# A minibinder against acyl-coenzyme A thioesterase 13

The starting design was an 87-residue minibinder that laid a helix and a strand against acyl-coenzyme A thioesterase 13 from Acereae. All structures were predicted, and effects on binding were computed from them rather than measured.

Target sequence: MEEGCVQKSVRWLQGLTLGMIGHELEALTHAGLQIVEAREGFIRCNFIVPSYLLDEDGNWNVGAMATLIDSVGGAATHSFSGHVKTSVDFNISFYSTAKIQEEVEIEAKVVGNRGKLTSVQIELRRRENGEVIALGKEWMVSTNISSSQMMRRPSTRD

Starting design: GAVLTLTQRFRVGGGELELTLIIRNIDNDDRLIIIMIRNLDDDDDDDDDDEEEIIKPMRFLKRIAFLILFEEGPNYKPKTIVIVFSR

This is the structural model for those sequences.
Amino acid sequence: MEEGCVQKSVRWLQGLTLGMIGHELEALTHAGLQIVEAREGFIRCNFIVPSYLLDEDGNWNVGAMATLIDSVGGAATHSFSGHVKTSVDFNISFYSTAKIQEEVEIEAKVVGNRGKLTSVQIELRRRENGEVIALGKEWMVSTNISSSQMMRRPSTRD
Amino acid sequence: GAVLTLTQRFRVGGGELELTLIIRNIDNDDRLIIIMIRNLDDDDDDDDDDEEEIIKPMRFLKRIAFLILFEEGPNYKPKTIVIVFSR
């Protein structure tokens, strides 16, 4: 089985989206996520904000946004390295909100890599006009555990 | 502005972990949420040599942090969220 890092990362993120792996929070917050571009160190997704992820003010739940940003950032990292990474530091700045049925774009890219440390930038944009809703910055550290071992299914490792 | 600090300790896999939630007003319009996640190992010099045991508990606390943000984050309408993992 010869599956590259990009393909494994896409499958991992799709698994989260379908509730087949991960925690129930990812299943809830990721349902409907569409991966529209994937390459080494880069993942772009589209998402339409569903009613069950709104807070009391009708805004997309900030925790749901944070969880989704983290997962797409992780997918970008996996598509680059193929190793499981965990966060050392995670920063999100919010500039706007999104409402029910608004379409957004989540774009994550690796912007630095040194040793076991990887830097990822995640930009969440309103698709209608390109407005930046949130900007995430995440520093992740590699483990000795491959991403395949974390997906609950046996996978070929080299 | 007002500062809220909540600390909770968890025992996971033979180690003790601490999650600290700090909510701070930077000015009238800005709210900051800081979540600090620490591996507490005060009684051990270096008996805990399981790096796998350290990584798994930290992922557990990351999950807890996101659950807290999902349930409580909207109440504070933050402009910035910072999550820091340390020992």
């Amino acid at each position: 089985m010869e599956e590259g890092c990009v393909q494994k990362s896409v499958r991992w993120l799709q698994g989260l989206t379908l509730g087949m792996i991960g925690h129930e929070l990812e299943a809830l917050t990721h349902a409907g996520l569409q991966i529209v571009e994937a390459r080494e160190g880069f993942i772009r997704c589209n998402f339409i904000v569903p009613s069950y992820l709104l807070d009391e003010d009708g805004n997309w739940n900030v925790g749901a946004m944070a969880t989704l940003i983290d997962s797409v950032g992780g997918a970008a990292t996996h598509s680059f390295s193929g190793h499981v990474k965990t966060s050392v530091d995670f920063n999100i700045s919010f500039y706007s909100t999104a409402k029910i049925q608004e379409e957004v774009e989540i774009e994550a890219k690796v912007v630095g890599n040194r040793g076991k440390l990887t830097s990822v930038q995640i930009e969440l944009r309103r698709r209608e006009n390109g407005e930046v809703i949130a900007l995430g910055k995440e520093w992740m550290v590699s483990t000795n555990i491959s991403s395949s071992q974390m997906m609950r299914r046996p996978s070929t490792r080299d | 502005g007002a500062v809220l600090t909540l600390t909770q300790r968890f025992r996971v896999g033979g180690g003790e972990l601490e999650l600290t939630l700090i909510i701070r007003n930077i000015d009238n319009d800005d709210r900051l949420i800081i979540i600090m996640i620490r591996n507490l190992d005060d009684d051990d010099d270096d008996d805990d040599d399981d790096e796998e045991e350290i990584i798994k508990p930290m992922r557990f606390l990351k999950r807890i942090a996101f659950l807290i943000l999902f349930e409580e984050g909207p109440n504070y309408k933050p402009k910035t969220i910072v999550i820091v993992f340390s020992r």

The binder's strand 4 extended a target sheet: Lys79 (just before the strand), Ile81, Ile83 and Phe85 made backbone hydrogen bonds with target Phe94, Ile92, Phe90 and Val88, respectively. Alongside it, binder helix 1 set Phe66, Leu67 and Phe70 against a largely helical surface, while its Lys62 formed salt bridges with target Asp70 and Glu138.

## The paired strands and the patch around target Leu25

The first candidate, V84R, replaced a strand 4 valine that only grazed target Val88 and Asp89. It was predicted to bind more tightly and became the reference, so V84R was carried forward. Binder Arg84 formed a salt bridge with target Asp89, probably exploiting a charge that the short, nonpolar valine could not complement.

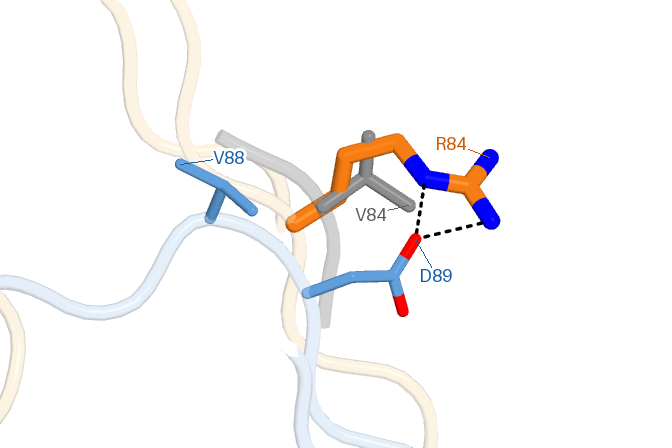
V84R beside target Val88 and Asp89, with the old side chain in gray, the new one in orange and target residues in blue. Only one of the repeated predictions is pictured each time, with dashes for its possible hydrogen bonds; the text goes by what most predictions agree on, which may be fewer bonds.

F70N changed a helix 1 phenylalanine that nestled among target Leu25, Leu28, Thr29, Leu53, Asn61, Gly63 and Ala64, with a backbone hydrogen bond to that Asn61. The candidate ranked far lower, and no reliable complex emerged. A small amide was probably a poor substitute for a large ring in this mostly nonpolar pocket.

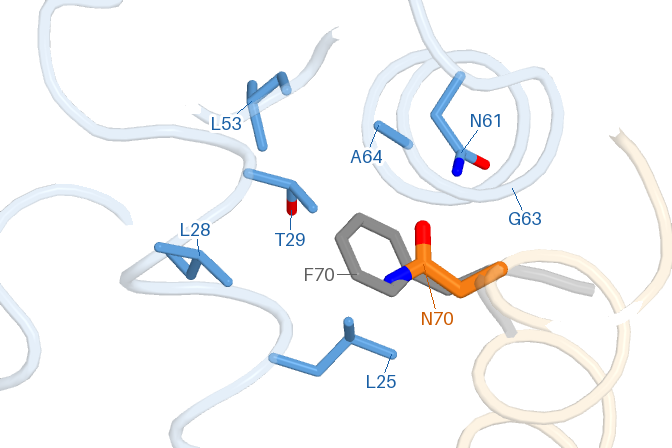
F70N among target Leu25, Leu28, Thr29, Leu53, Asn61, Gly63 and Ala64.

V82K put a charge on strand 4 where valine had lightly touched target Asp89, Phe90 and Asn91. This was a poorer predicted binder. The new lysine found no lasting partner, the binder shifted, and its Lys62 gained packing against target Ser87. Losing valine's preference for strands, with no salt bridge in return, may have been the cost.

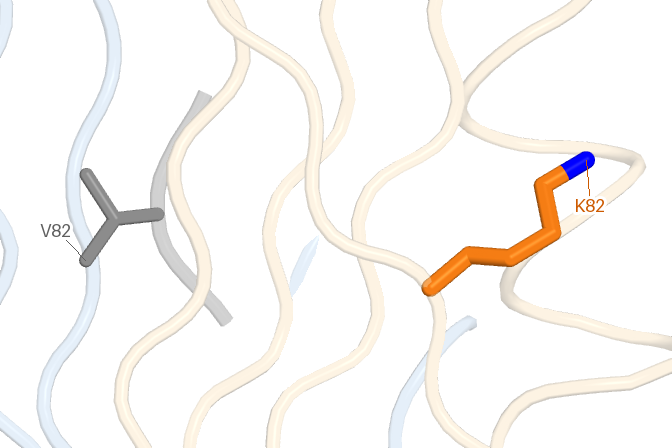
V82K, with the old binder overlaid on the new pose and no target residue near enough to draw.

F70H tried a smaller, polar ring where the binder's phenylalanine filled the pocket lined by target Leu25, Leu28 and Leu53. It was predicted to bind far more weakly. Histidine kept only the packing and backbone hydrogen bond with target Asn61, and binder Pro74 lost contact with target Val62. Aromaticity alone was apparently not enough.

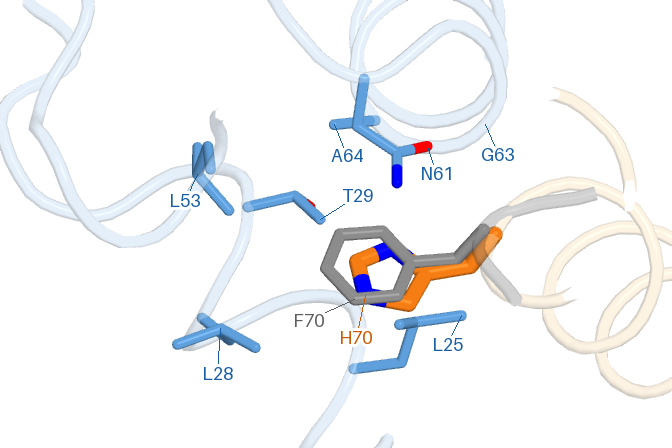
F70H with nearby target residues, including Leu25, Leu28, Leu53 and Asn61.

One candidate combined D46E, V82I, I83L and F85Y. Binder Asp46, in a loop, had formed a salt bridge with target Arg153; on strand 4, Val82 had brushed target Asn91, Ile83 had rested on target Phe90, and Phe85 on target Ser87 and Val88. The set ranked far lower. The salt bridge disappeared and binder Tyr85 kept only its backbone bond, although Leu83 preserved its predecessor's contacts and Ile82 met target Asn91. Elsewhere, binder Met58 gained contact with target Val88 and Pro74 left target Val62. The lost contacts plausibly mattered, but no single mutation could be blamed.

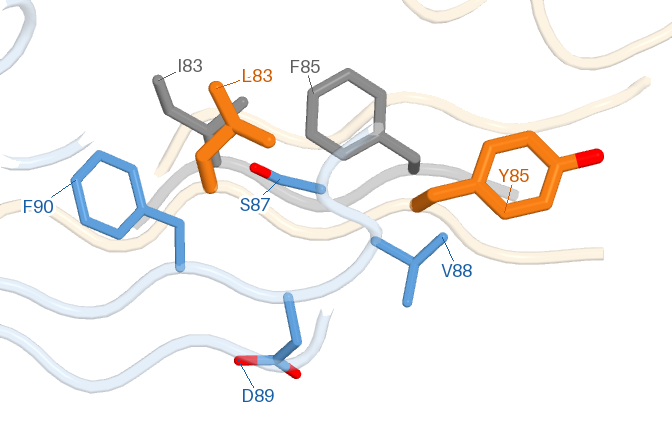
I83L and F85Y opposite target Ser87, Val88, Asp89 and Phe90.

R84K exchanged the arginine paired with target Asp89 for another positive residue. The mutation was predicted to be deleterious. Lysine made only glancing contact with target Val88 and Asp89, suggesting that the salt bridge depended on arginine's reach and forked guanidinium group as well as its charge.

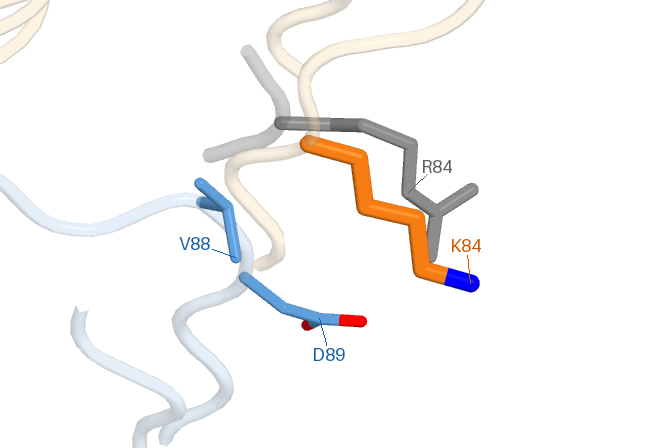
R84K next to target Val88 and Asp89.

## The helix face and its neighboring strand

D47Y, K62D, F66K and R84H came together. On the binder, Asp47 had made a backbone hydrogen bond to target Arg152, Lys62 had bonded to target Asp70 and Ser87, Phe66 had covered target Ala66, Thr67, Asp70 and Phe90, and Arg84 had paired with target Asp89. The candidate was a much poorer predicted binder and could not be placed with confidence. Repulsion from target Asp70 and burial of the new lysine were both possible causes, though neither was isolated.

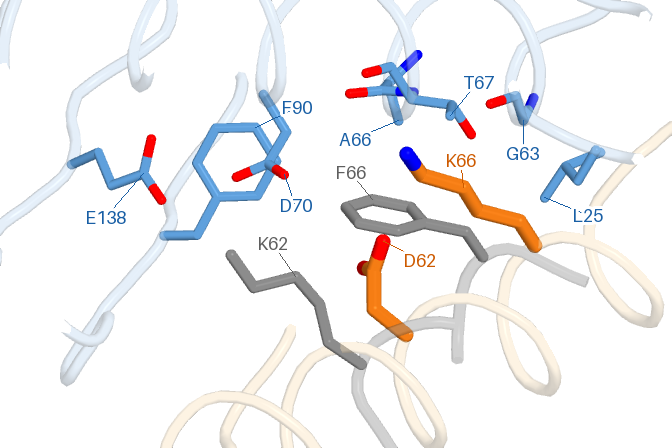
F66K and K62D overlaid on the earlier pose, with target residues including Ala66, Thr67, Asp70, Phe90 and Glu138.

K62R alone altered the binder lysine that held a salt bridge to target Asp70 and a hydrogen bond to target Ser87. It ranked far lower, with no dependable binding pose. Since the charge was unchanged, the bulkier head of arginine may not have fitted this polar site.

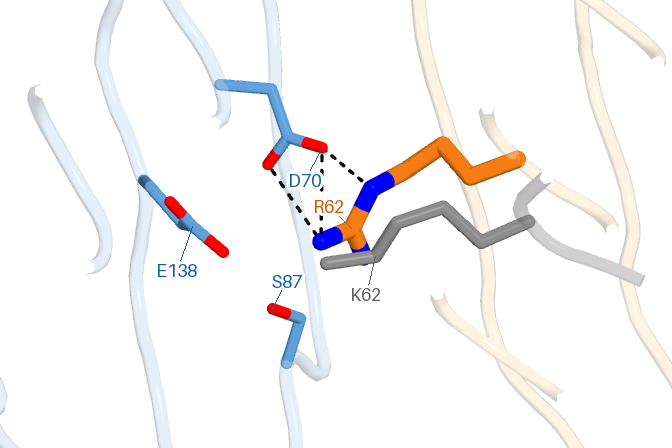
K62R near target Asp70, Ser87 and Glu138.

R59P replaced a helix 1 arginine that merely skimmed target Lys85. It was predicted to be strongly deleterious, leaving the binder's placement uncertain. So slight a contact hardly explained this. More likely proline, which lacks a backbone amide hydrogen, disrupted the helix.

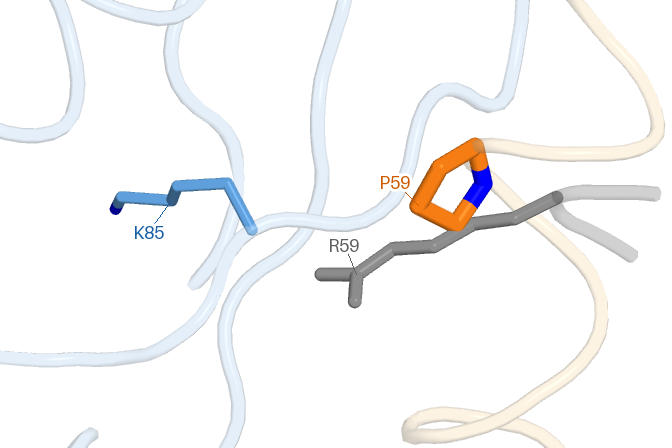
R59P beside target Lys85.

Another candidate carried E51I, R63A, I83S and R84E. Binder Glu51 had no regular partner, Arg63 engaged target His23 and Glu26, Ile83 lay against target Phe90, and Arg84 bridged to target Asp89. It was predicted to bind much more weakly and gave no convincing pose. Removing two salt bridges and a hydrophobic contact, while setting an acid beside target Asp89, could all have contributed.

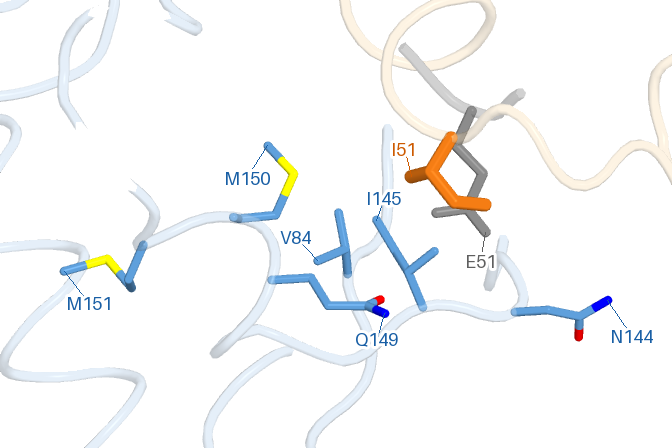
E51I with target Val84, Asn144, Ile145, Gln149, Met150 and Met151.

F70L placed an aliphatic side chain where the binder's ring spanned the pocket from target Leu25 to Ala64. The candidate ranked lower. Leucine retained target Asn61 and Ala64 but lost the pocket's leucines, and binder Pro74 came away from target Val62. The penalty was milder than for asparagine or histidine, suggesting that both hydrophobicity and size counted.

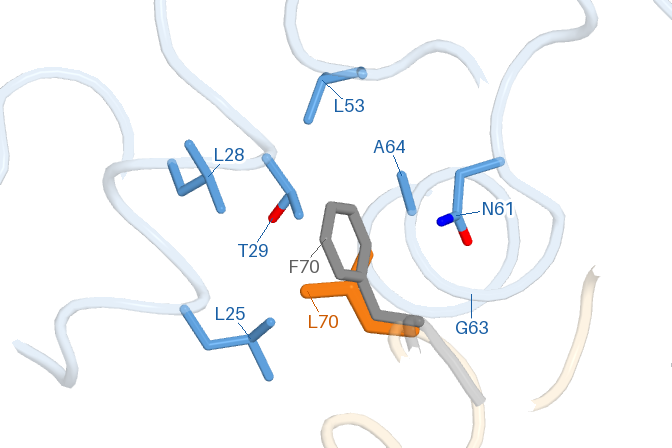
F70L amid target residues including Leu25, Leu28, Leu53, Asn61 and Ala64.

D48N, K62M, I81V and V82T spanned helix and strand. Binder Asp48 had grazed target Arg152, Lys62 had bonded to target Asp70 and Ser87, Ile81 had leaned on target Phe94, and Val82 had sat loosely by target Asn91. The combination ranked far lower. Binder Met62 touched target Phe90, Val81 kept the isoleucine's contacts, and Thr82 hydrogen-bonded to target Asn91. Binder Glu51 and Lys77 gained salt bridges to target Lys116 and Asp55, while Pro74 lost target Val62. The gains may not have offset losing the polar bonds at binder position 62, although the mutations were not separated.

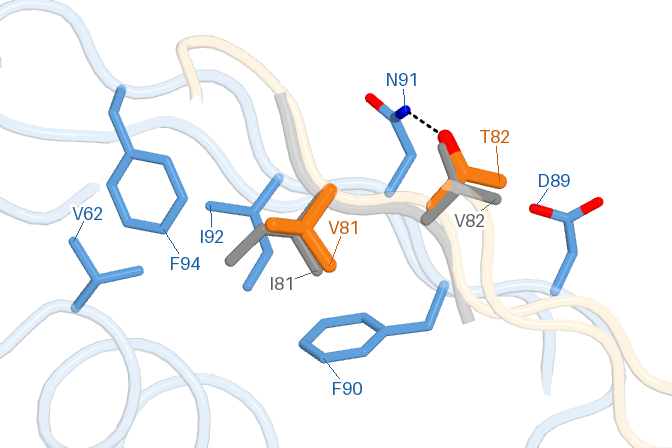
I81V and V82T facing target Val62, Asp89, Phe90, Asn91, Ile92 and Phe94.

## Along the helix and into the adjoining loop

E51D, I54V, K62R and L69A all fell in helix 1. Binder Glu51 and Ile54 had no persistent contacts, Lys62 engaged target Asp70 and Ser87, and Leu69 brushed target Asn61, Val62, Gly63 and Ala66. The candidate was a far poorer predicted binder, without a trustworthy pose. K62R had done the same alone and could have accounted for the result.

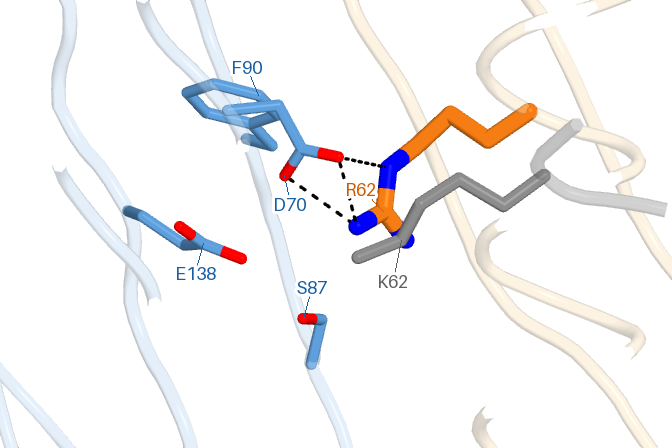
K62R with target Asp70, Ser87, Phe90 and Glu138.

E51D was also combined with P74L, K77P and T80H. Besides the unengaged Glu51, these replaced binder Pro74, which rested on target Asp55 and Val62; Lys77, which paired with target Asp57; and Thr80, which skimmed the target strand around Ser93. The set was predicted to be strongly deleterious. The pose shifted, binder Leu74 kept only target Val62, and Pro77 traded the salt bridge for packing on target Phe94. Binder His80 hydrogen-bonded to target Ser93, Lys62 packed against target Ser87, and Asp51 stayed unengaged. Removing one proline and adding another may have reshaped the link between helix and strand.

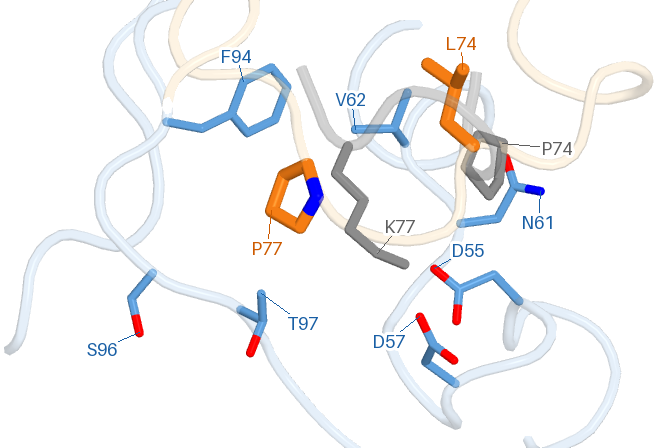
P74L and K77P near target residues including Asp55, Asp57, Val62 and Phe94.

A related candidate joined E51D and T80H with M58R and F66L. Binder Glu51 and Met58 had lacked steady partners, Phe66 had covered target Ala66, Thr67, Asp70 and Phe90, and Thr80 had lain lightly against target Ser93 and its neighbors. It ranked higher and became the reference. Binder Asp51 packed against target Thr143 and hydrogen-bonded to the backbone of target Asn144, while His80 packed against and hydrogen-bonded to target Ser93. Binder Leu66 kept target Ala66 and Thr67, and Arg58 grazed target Thr86, Ser87 and Val88. The added polar contacts may have helped, but E51D and T80H had also appeared in the preceding candidate, and no mutation could be credited alone.

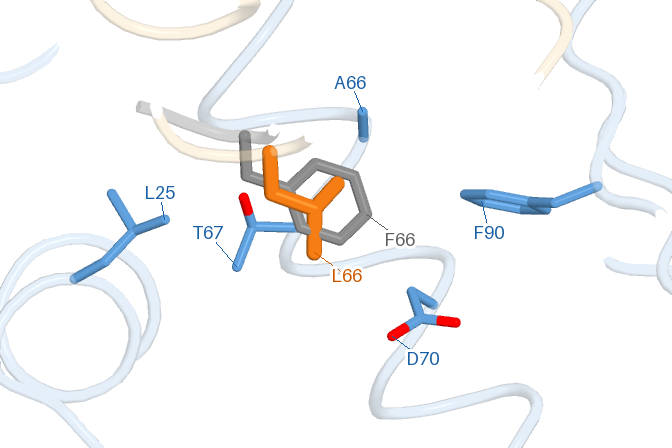
F66L against target Leu25, Ala66, Thr67, Asp70 and Phe90.

## The interface as a whole

The best design carried E51D, M58R, F66L, T80H and V84R. It ranked higher than the starting design, and its interface was predicted with confidence.

Final design: GAVLTLTQRFRVGGGELELTLIIRNIDNDDRLIIIMIRNLDDDDDDDDDDDEEIIKPRRFLKRIALLILFEEGPNYKPKHIVIRFSR

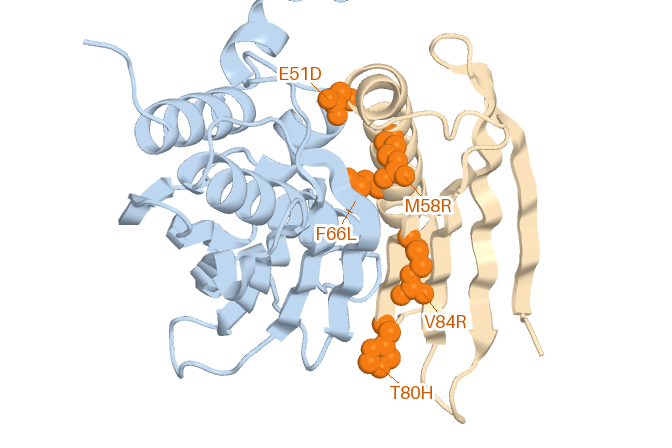
The final complex, with the target in pale blue, the binder in pale orange and side chains that differ from the start as orange spheres.

The predictions favored a binder that paired a strand with target Val88 through Phe94 and laid an unbroken helix beside it. On that helix, they preferred phenylalanine at position 70 for the leucine-lined pocket, and lysine at 62 for target Asp70, Ser87 and Glu138. On the strand, they favored arginine at 84 opposite target Asp89, the only gain traced to a single mutation. The best design also kept hydrophobic residues at binder positions 81, 82, 83 and 85, along with Pro74 and Lys77. Binder Asp51, Arg58, Leu66 and His80 were favored only as a group.

The predictions disfavored smaller or polar residues at binder position 70, proline at 59 and lysine at 82. They also argued against treating lysine and arginine as interchangeable, since the swap ranked lower at both 62 and 84.